Student: The target is a bacterial SMI1 / KNR4 family protein: MTLVEQYLEGLKQAYIDNGGEEAWQNLMDTAHGATDADLQALRNRYPQVPESLLDLLRHIDGTYWRDYEKGTVSDLILGADEEMGDYPYYLLSAKQIVATQNEAFDFYADYINREYEEVEIDNRITSDASQLHNWLHFSDCMNNGGTSQLFIDFSPSATGKVGQVVRFLHDPDEMVVIADSFDDYLKMLMKNGYCFVDEMNFE

The starting design is an 85-residue minibinder: MSERNREEIERLKARAERLIDRLEGSEGEEDREIYEDARALYRLLRDNPDIPLGSDLNKSPIAREVHELMKSIDRYLILYKYRPP

Computed backbone of the complex, before any changes:
């Protein structure tokens, strides 16, 4: 089993264990993987895209209010670091990832370029806002009064790692590295027991 | 619904109301768009006091609209906080 197959098998069990068996079945009946063309466009835009992200998208081409022929999918299949606890996240589709290619720069350039007393920025993250064009946006949170987004960062600071996973959180404002790679990010979610899967999400 | 969910709804309504008050009379195109979004969010939350945030109802048109309005407002607040005085 690939890492992604392990992730999805564990996620299915977490859904079942939390009263989400019907939600899981509906997701499997509605969603499908990304087309080869959409995956190629993603590779073209981000040549360093992790194979595990591509593999995940081959199984499920996004859940961020993604319109499939059989219906719209808004299932919460990702999470974040321990600080976020059980806060759940959507997966962007391959097309949504490419469509949002400028979002990091558009919203966070001034954040990176300016000292702002109320913002915390991990020192593994670049201080050169032009590098934000190299961020791959793959996830948004379920917004309950605070925006959070997840990125793969291909242009870190000297103390960071190419391909590291970055979380933005609004209120309190912070940008932090939560994993050294997308593989490590998925492993972290598995190790933490899919804590973002909560029975309240299925009521 | 949980007491926490109802507290969150009231918090979001208050946040929207403060933004409405701040942007009252603004003429900028971006400010006008966010003003209207804040008013729409306030009305939706007022008219749907039991809407569960983060539940299976998040597949409903109302939950989707709340999500999009909250995202729009938060994006504006991010930009506003970091604009030079």
């Amino acid at each position: 089993m690939t890492l992604v197959e392990q992730y999805l098998e564990g996620l299915k069990q977490a859904y079942i264990d939390n009263g989400g068996e019907e939600a899981w079945q509906n997701l499997m009946d509605t969603a499908h993987g990304a087309t080869d063309a959409d995956l190629q466009a993603l590779r073209n835009r981000y040549p360093q895209v992790p194979e595990s992200l591509l593999d995940l998208l081959r199984h499920i081409d996004g859940t961020y209010w993604r319109d499939y022929e059989k219906g719209t999918v808004s299932d919460l299949i990702l999470g974040a670091d321990e600080e976020m606890g059980d806060y759940p996240y959507y997966l962007l589709s391959a097309k949504q990832i490419v469509a949002t290619q400028n979002e990091a720069f558009d919203f966070y350039a001034d954040y990176i370029n300016r000292e702002y007393e109320e913002v915390e920025i991990d020192n593994r993250i670049t201080s050169d806002a032009s590098q934000l064009h190299n961020w791959l946006h793959f996830s948004d949170c379920m917004n309950n009064g605070g925006t959070s987004q997840l990125f793969i960062d291909f242009s870190p600071s000297a103390t960071g790692k190419v391909g590291q996973v970055v979380r933005f959180l609004h209120d309190p404002d912070e940008m932090v590295v939560i994993a050294d790679s997308f593989d490590d990010y998925l492993k972290m979610l598995m190790k933490n027991g899919y804590c973002f899967v909560d029975e309240m999400n299925f009521e | 619904m949980s007491e926490r969910n109802r507290e969150e709804i009231e918090r979001l309504k208050a946040r929207a109301e403060r933004l409405i008050d701040r942007l009252e009379g603004s003429e900028g195109e971006e400010d006008r768009e966010i003003y209207e979004d804040a008013r729409a969010l306030y009305r939706l939350l007022r008219d749907n006091p039991d809407i569960p945030l983060g539940s299976d109802l998040n597949k409903s048109p109302i939950a989707r609209e709340v999500h999009e309005l909250m995202k729009s407002i938060d994006r504006y607040l991010i930009l506003y906080k970091y604009r030079p005085p």

What does the site look like?

Tutor: The structures and effects on binding are all computed, not measured. The binder's third helix supplies most contacts. Its Ile78 rests against the target's Tyr108, Phe168 and His170, and its Asp74 hydrogen-bonds to the target's Asn143 and Thr147. Binder Lys71, Arg75 and Lys81 form salt bridges with target Asp140, Glu103 and Asp173, respectively. The first helix and the loop before the third also reach the target.

Student: In round one, can Ser55 to Trp, Lys71 to Phe, Asp74 to Ser and Ile78 to Gln be regarded as beneficial?

Tutor: No, they are predicted to be strongly detrimental against the parent, meaning the best design so far. The variant cannot be placed reliably. Loop residue 55 only grazes the target in the parent, but the other changes remove a bridging charge, shorten a hydrogen-bonding side chain and make a hydrophobic contact polar. Any could be responsible.

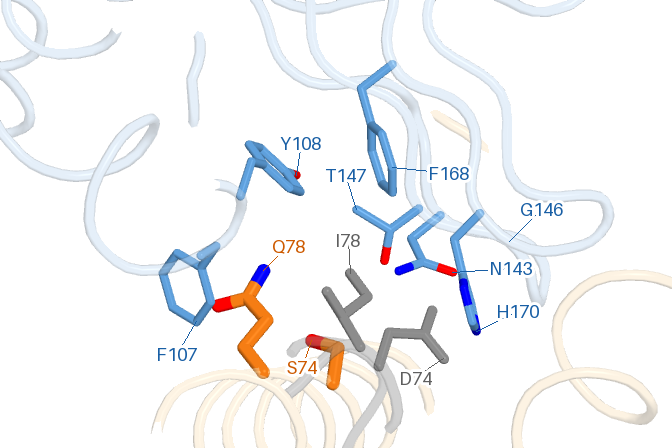
Ile78 to Gln and Asp74 to Ser, overlaid on the parent's pose, with old side chains gray, new ones orange, and target residues including Tyr108 and Thr147 blue. Dashes in these pictures mark polar contacts in a single prediction; only those that persist from model to model count as bonds in the text.

Student: Does Asn58 to Leu make the binder stick better?

Tutor: No, predicted binding is far worse. In the parent, this loop residue only brushes target Trp65, Ser74 and Leu76, and the variant has no dependable pose. Such light contacts don't explain so large a loss.

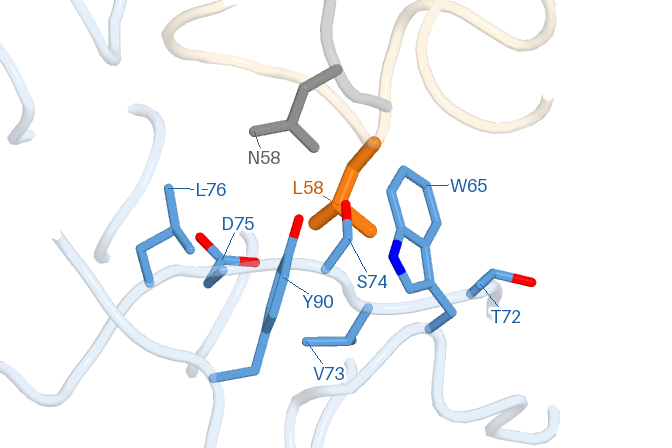
Asn58 to Leu, overlaid on the parent's pose near target Trp65, Ser74 and Leu76.

Student: Is the binder improved by Arg15 to Thr, Gly54 to Gln, Asn58 to Leu and Arg64 to Ile?

Tutor: It appears not; modelled binding worsens sharply, and the placement is uncertain. The parent's Arg15, in the first helix, hydrogen-bonds to target Gly145 and His170, while its Arg64 lies against target Trp65. Losing these may hurt, but Leu58 is already very damaging alone.

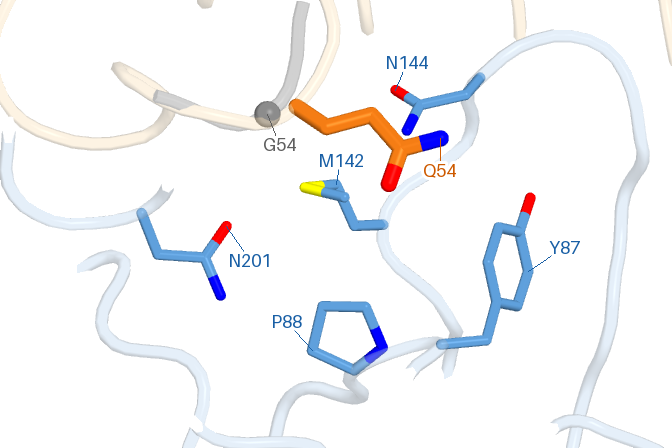
Gly54 to Gln, overlaid on the parent's pose near target Tyr87, Met142 and Asn201.

Student: How do Met70 to Leu, Arg75 to Met and Leu79 to Ala change affinity?

Tutor: The prediction is that they lower it greatly. In the parent, these third-helix residues meet target Asn143, Glu103 and Phe107. Losing a salt bridge while reducing the cover over Phe107 could be costly, though no trustworthy pose shows this.

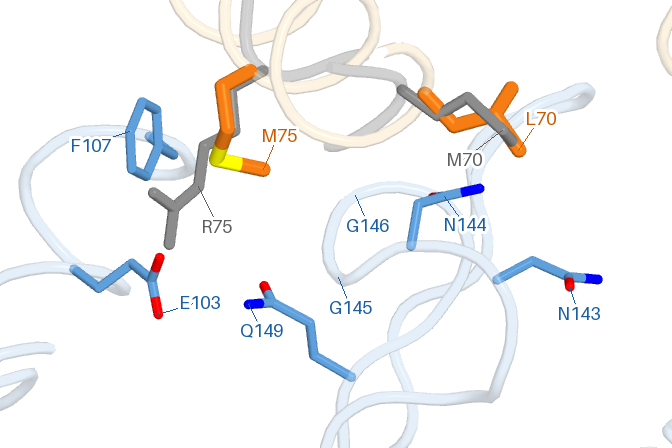
Arg75 to Met and Met70 to Leu, with target Glu103, Phe107 and Asn143.

Student: Tell me whether Glu8 to Ser, Arg64 to Lys and Leu79 to Phe leave binding better or worse than the parent's.

Tutor: Far worse, by prediction, with no settled pose. The parent's Glu8 skims target Asn144, while its Arg64 and Leu79 lean on target Trp65 and Phe107. The replacements may fit those rings poorly, but their effects can't be separated.

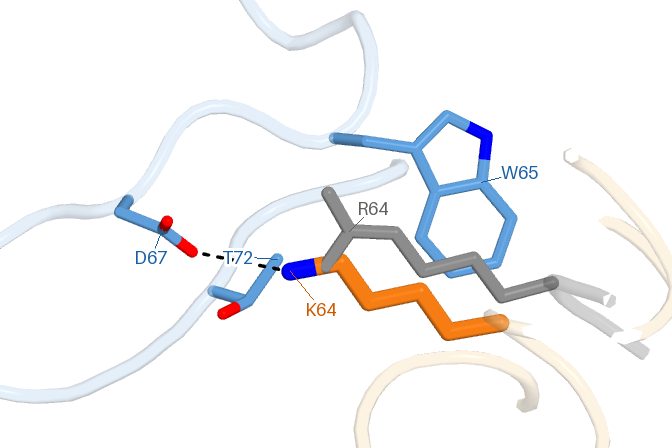
Arg64 to Lys, with target Trp65, Asp67 and Thr72.

Student: Can Glu8 to Gln, Ser55 to Asp and Ile78 to Val be considered beneficial?

Tutor: No, they are computed to be highly detrimental. Valine may underfill the aromatic patch that binder Ile78 occupies, and Asp55 could bring negative charge near target Glu203. Both are inferences, since the variant's position is unresolved.

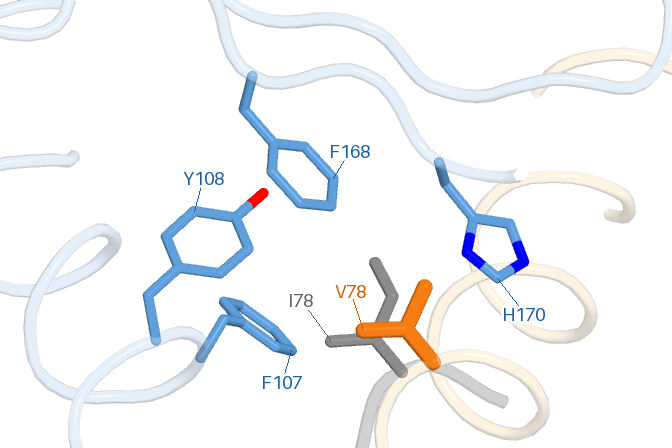
Ile78 to Val, overlaid on the parent's pose near target Tyr108, Phe168 and His170.

Student: Do Ser2 to Arg, Asn58 to Ser, Lys71 to His and Ile78 to Trp make it stick better?

Tutor: No, expected binding is much worse, and the starting design remains the parent. No reliable pose emerges. Binder positions 2 and 58 have only glancing contacts to lose, but histidine is a poor substitute in Lys71's salt bridge, and tryptophan may crowd the aromatic patch.

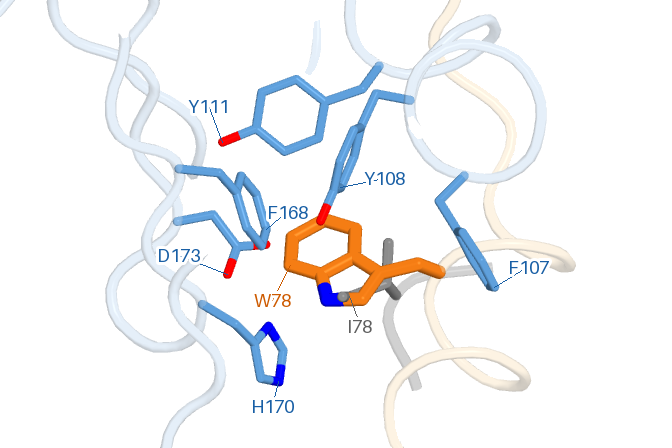
Ile78 to Trp, overlaid on the parent's pose near target Tyr108, Tyr111 and Phe168.

Student: Is the binder improved by Arg75 to Phe?

Tutor: It appears so; predicted binding improves, and this becomes the parent. The third helix gives up arginine's salt bridge to target Glu103, and the new ring lies against target Glu103, Phe107 and Gln149. Binder Lys71 picks up a bridge to Glu103. This spot seems to suit an aromatic face.

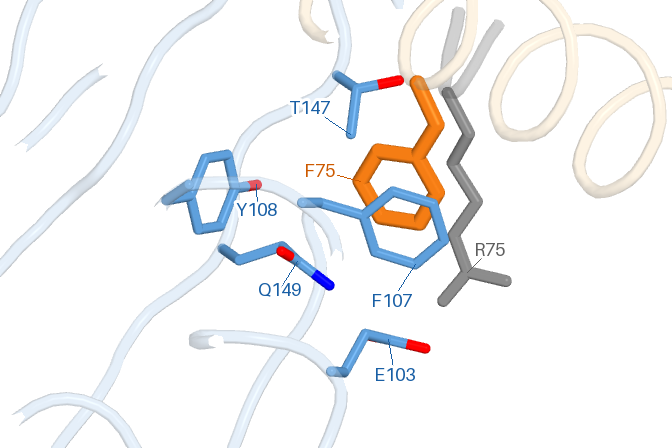
Arg75 to Phe, with target Glu103, Phe107 and Gln149.

Student: How do Lys13 to Arg, Arg15 to Lys, Gly54 to Phe and Leu77 to Glu affect affinity?

Tutor: They are predicted to raise it, and all four carry forward. Where glycine offers no side chain, the loop's Phe54 reaches target Tyr87, Met142 and Met200, plausibly burying hydrophobic surface. Binder Lys15 keeps the bond to target Gly145 and trades the one to His170 for a salt bridge with Asp171. Binder positions 13 and 77 make little or no contact. No single change can take the credit.

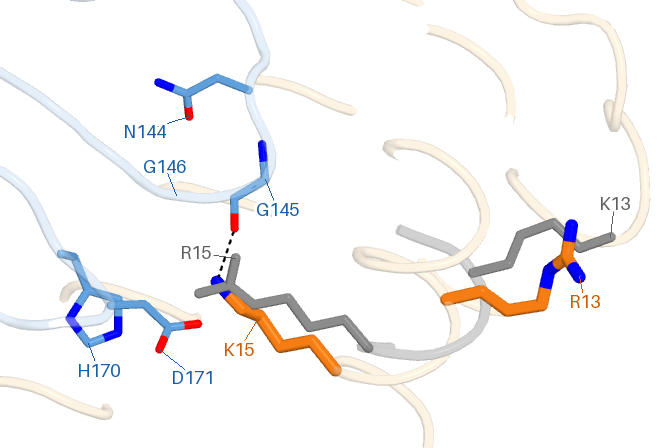
Arg15 to Lys and Lys13 to Arg, with target Gly145, His170 and Asp171.

Student: Do Asp56 to Met, Phe75 to Lys and Pro84 to Arg leave binding better or worse?

Tutor: Neither; modelled binding looks about equal, so the parent stays. In the loop, Met56 removes a negative charge beside target Asp75 and adds packing with target Tyr15, Ala23 and Leu76. Binder Lys75 bridges to target Glu103 but misses Gln149, and Arg84 in the tail loses proline's contact with target Asp110. Gains and losses may cancel.

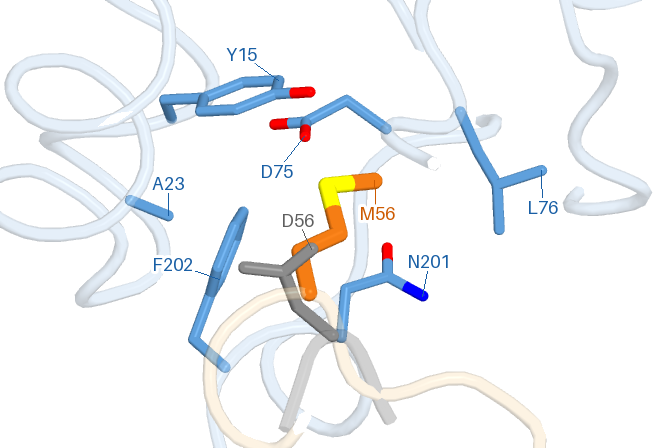
Asp56 to Met, with target Tyr15, Asp75, Leu76 and Phe202.

Student: Can Glu8 to Ala, Asp56 to Leu and Leu57 to Pro be regarded as beneficial?

Tutor: Yes, the computed effect is beneficial, giving a new parent. Binder Leu56 keeps the backbone hydrogen bond to target Asn201 and nestles against Asp75, Leu76 and Phe202, without aspartate's like charge. Binder Ala8 still touches target Asn144 but loses a bond to Gly145, and Pro57 may stiffen the binder's loop. Relieved repulsion is plausible, though this round doesn't isolate it.

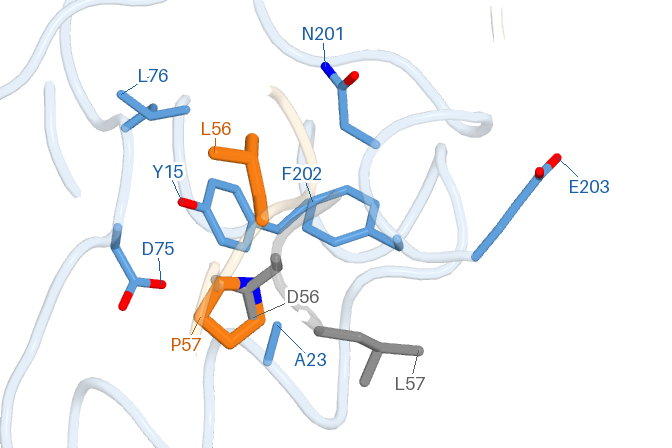
Asp56 to Leu and Leu57 to Pro, with target Asp75, Leu76, Asn201 and Phe202.

Student: Does Leu53 to Ile make the binder stick better?

Tutor: No, it makes predicted binding worse. This loop leucine sits against target Met142, which isoleucine hardly reaches, and binder Ala8 and Arg11 lose their packing with target Asn144. Branching nearer the backbone probably gives the wrong shape here.

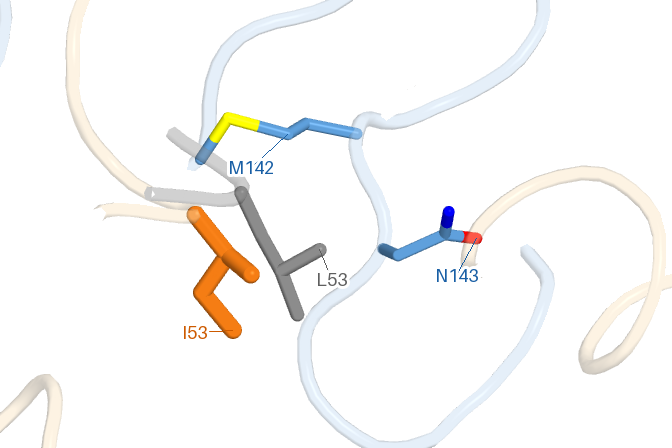
Leu53 to Ile, with target Met142 and Asn143.

Student: Is it improved by Ala8 to Arg, Pro57 to Arg, Lys59 to Pro and Leu79 to Lys?

Tutor: It appears not; computed binding worsens. Binder Arg8 gains a hydrogen bond to target Asn144, Arg57 meets target Glu203, and position 59 stays marginal. But Lys79 largely gives up leucine's hydrophobic contact with target Phe107, and binder Arg11 loses its bonds to target Asp171. Those losses may outweigh the gains.

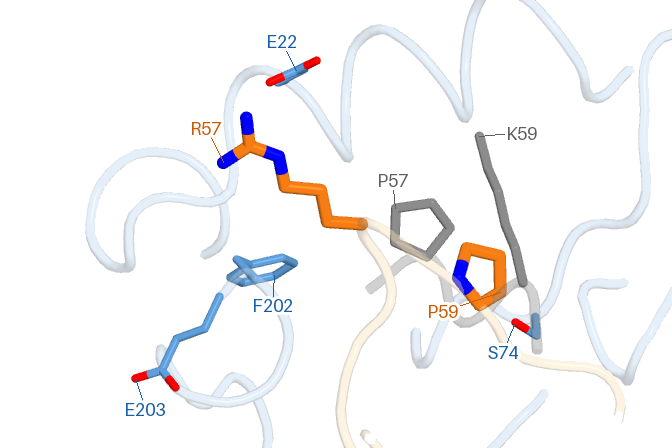
Pro57 to Arg and Lys59 to Pro, with the parent overlaid on the new pose near target Ser74 and Glu203.

Student: How does Glu7 to Arg change affinity?

Tutor: It probably leaves predicted affinity unchanged, and isn't kept. Either side chain on the first helix only grazes target Asn144, with arginine also brushing Tyr87, so charge seems to matter little here.

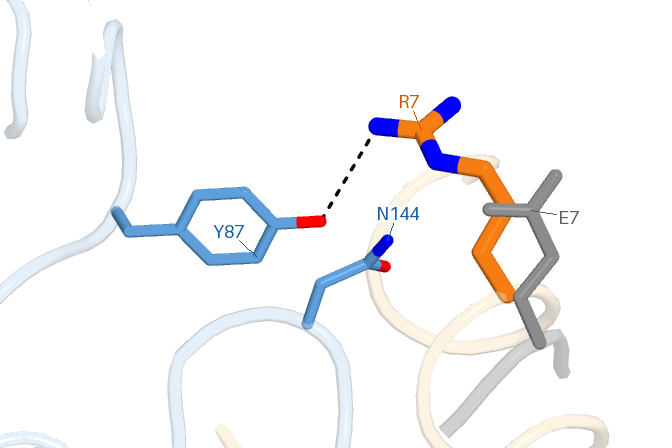
Glu7 to Arg, with target Tyr87 and Asn144.

Student: Tell me whether Asn58 to His leaves binding better or worse.

Tutor: Neither; the predictions are about equal, and the parent stands. Histidine keeps the loop's backbone hydrogen bond to target Ser74 and adds contact with Trp65. Given leucine's failure in an earlier parent, this position may prefer certain polar side chains.

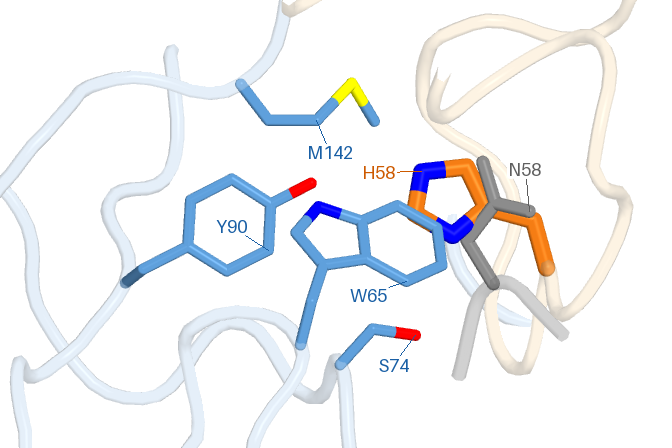
Asn58 to His, with target Trp65, Ser74 and Tyr90.

Student: Can Leu12 to Ile be called beneficial?

Tutor: No, it is predicted to be inconsequential, so leucine stays. Both side chains rest on target Gly145 from the first helix, a contact that apparently tolerates either shape.

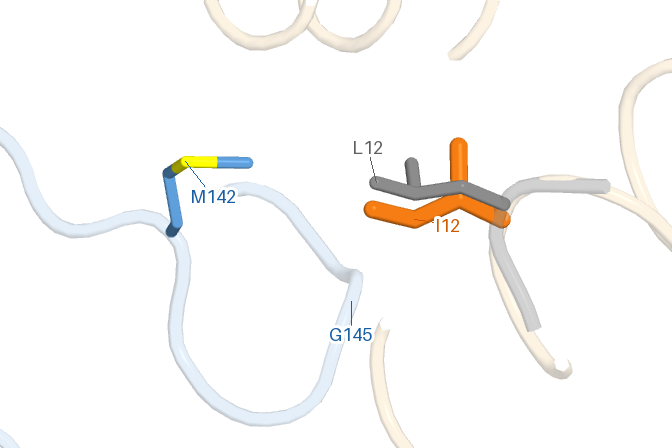
Leu12 to Ile, with target Met142 and Gly145.

Student: Does Lys71 to Arg make it stick better?

Tutor: No, modelled binding is worse. Arginine bridges from the third helix to both Glu103 and Asp140 on the target, but loses lysine's hydrogen bond to target Tyr64. Lysine's fit may matter more than an extra charge pair.

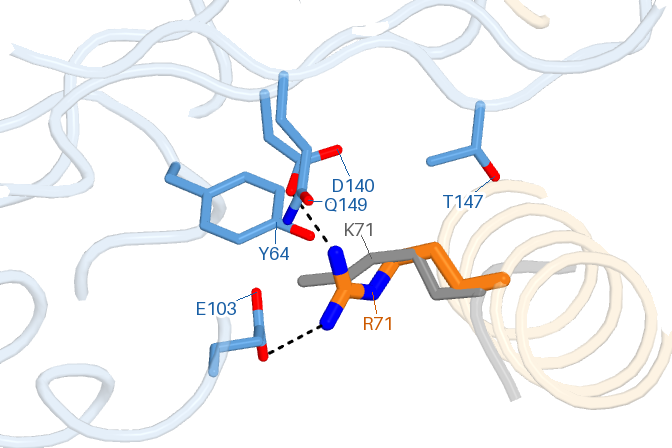
Lys71 to Arg, with target Tyr64, Glu103 and Asp140.

Student: Is the binder improved by Tyr82 to Arg?

Tutor: It appears not; expected binding worsens. At the end of the third helix, tyrosine fits against target Asp110, Tyr111, Arg114 and Val119 and hydrogen-bonds to Asp173. Arginine holds no lasting contact despite the nearby acids, suggesting that charge can't replace the ring.

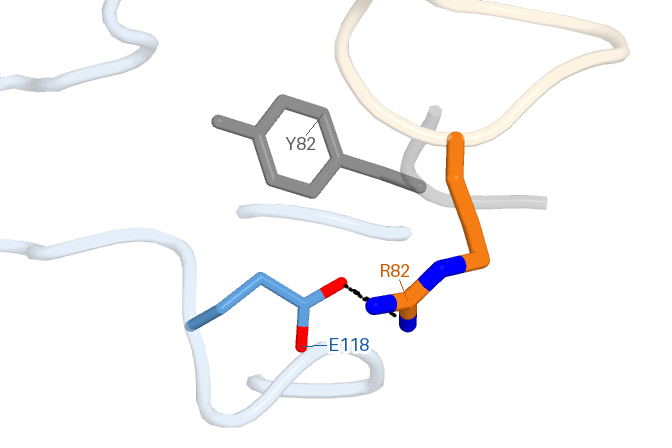
Tyr82 to Arg, with the parent overlaid on the new pose and target Glu118 shown.

Student: Which design comes out best overall?

Tutor: The one from round eleven: MSERNREAIERLRAKAERLIDRLEGSEGEEDREIYEDARALYRLLRDNPDIPLFSLPNKSPIAREVHELMKSIDFYEILYKYRPP

It carries Ala8, Arg13, Lys15, Phe54, Leu56, Pro57, Phe75 and Glu77. Its interface is modelled with confidence, and its predicted binding is far better than the starting design's.

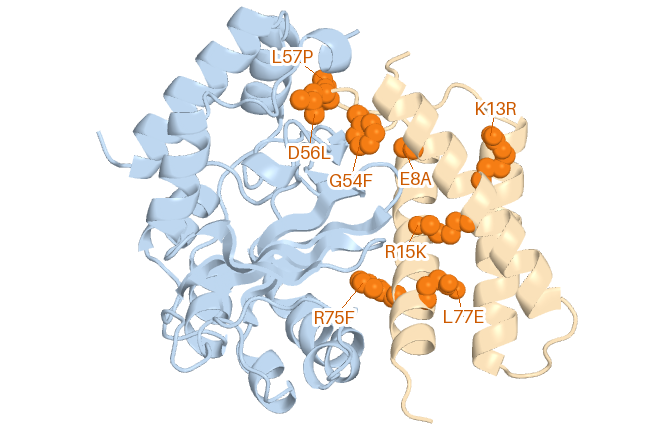
The whole final complex, with the target pale blue, the binder pale orange, and side chains that differ from the start as orange spheres.

Student: What does this target want from a binder?

Tutor: The predictions favor a third helix that covers the target's aromatic surface with Phe75, Ile78, Leu79 and Tyr82, alongside Lys71 and Asp74 as polar partners for target Asp140 and Thr147. Single changes support phenylalanine at 75, lysine at 71 and tyrosine at 82; the rest is inferred from contacts and grouped changes.

In the binder's loop, they favor hydrophobic side chains: Leu53 and Phe54 against target Met142, and Leu56 against target Leu76 and Phe202. Binder position 58 accepts asparagine or histidine. On the first helix, basic Arg4, Arg11 and Lys15 reach target Asp86, Asp171 and Gly145, while binder positions 7 and 12 allow some variation.

They argue against leucine at binder position 58, isoleucine at 53 and arginine at 71 or 82. More tentatively, they disfavor an acid at 56 and the replacements seen for Ile78 and Leu79.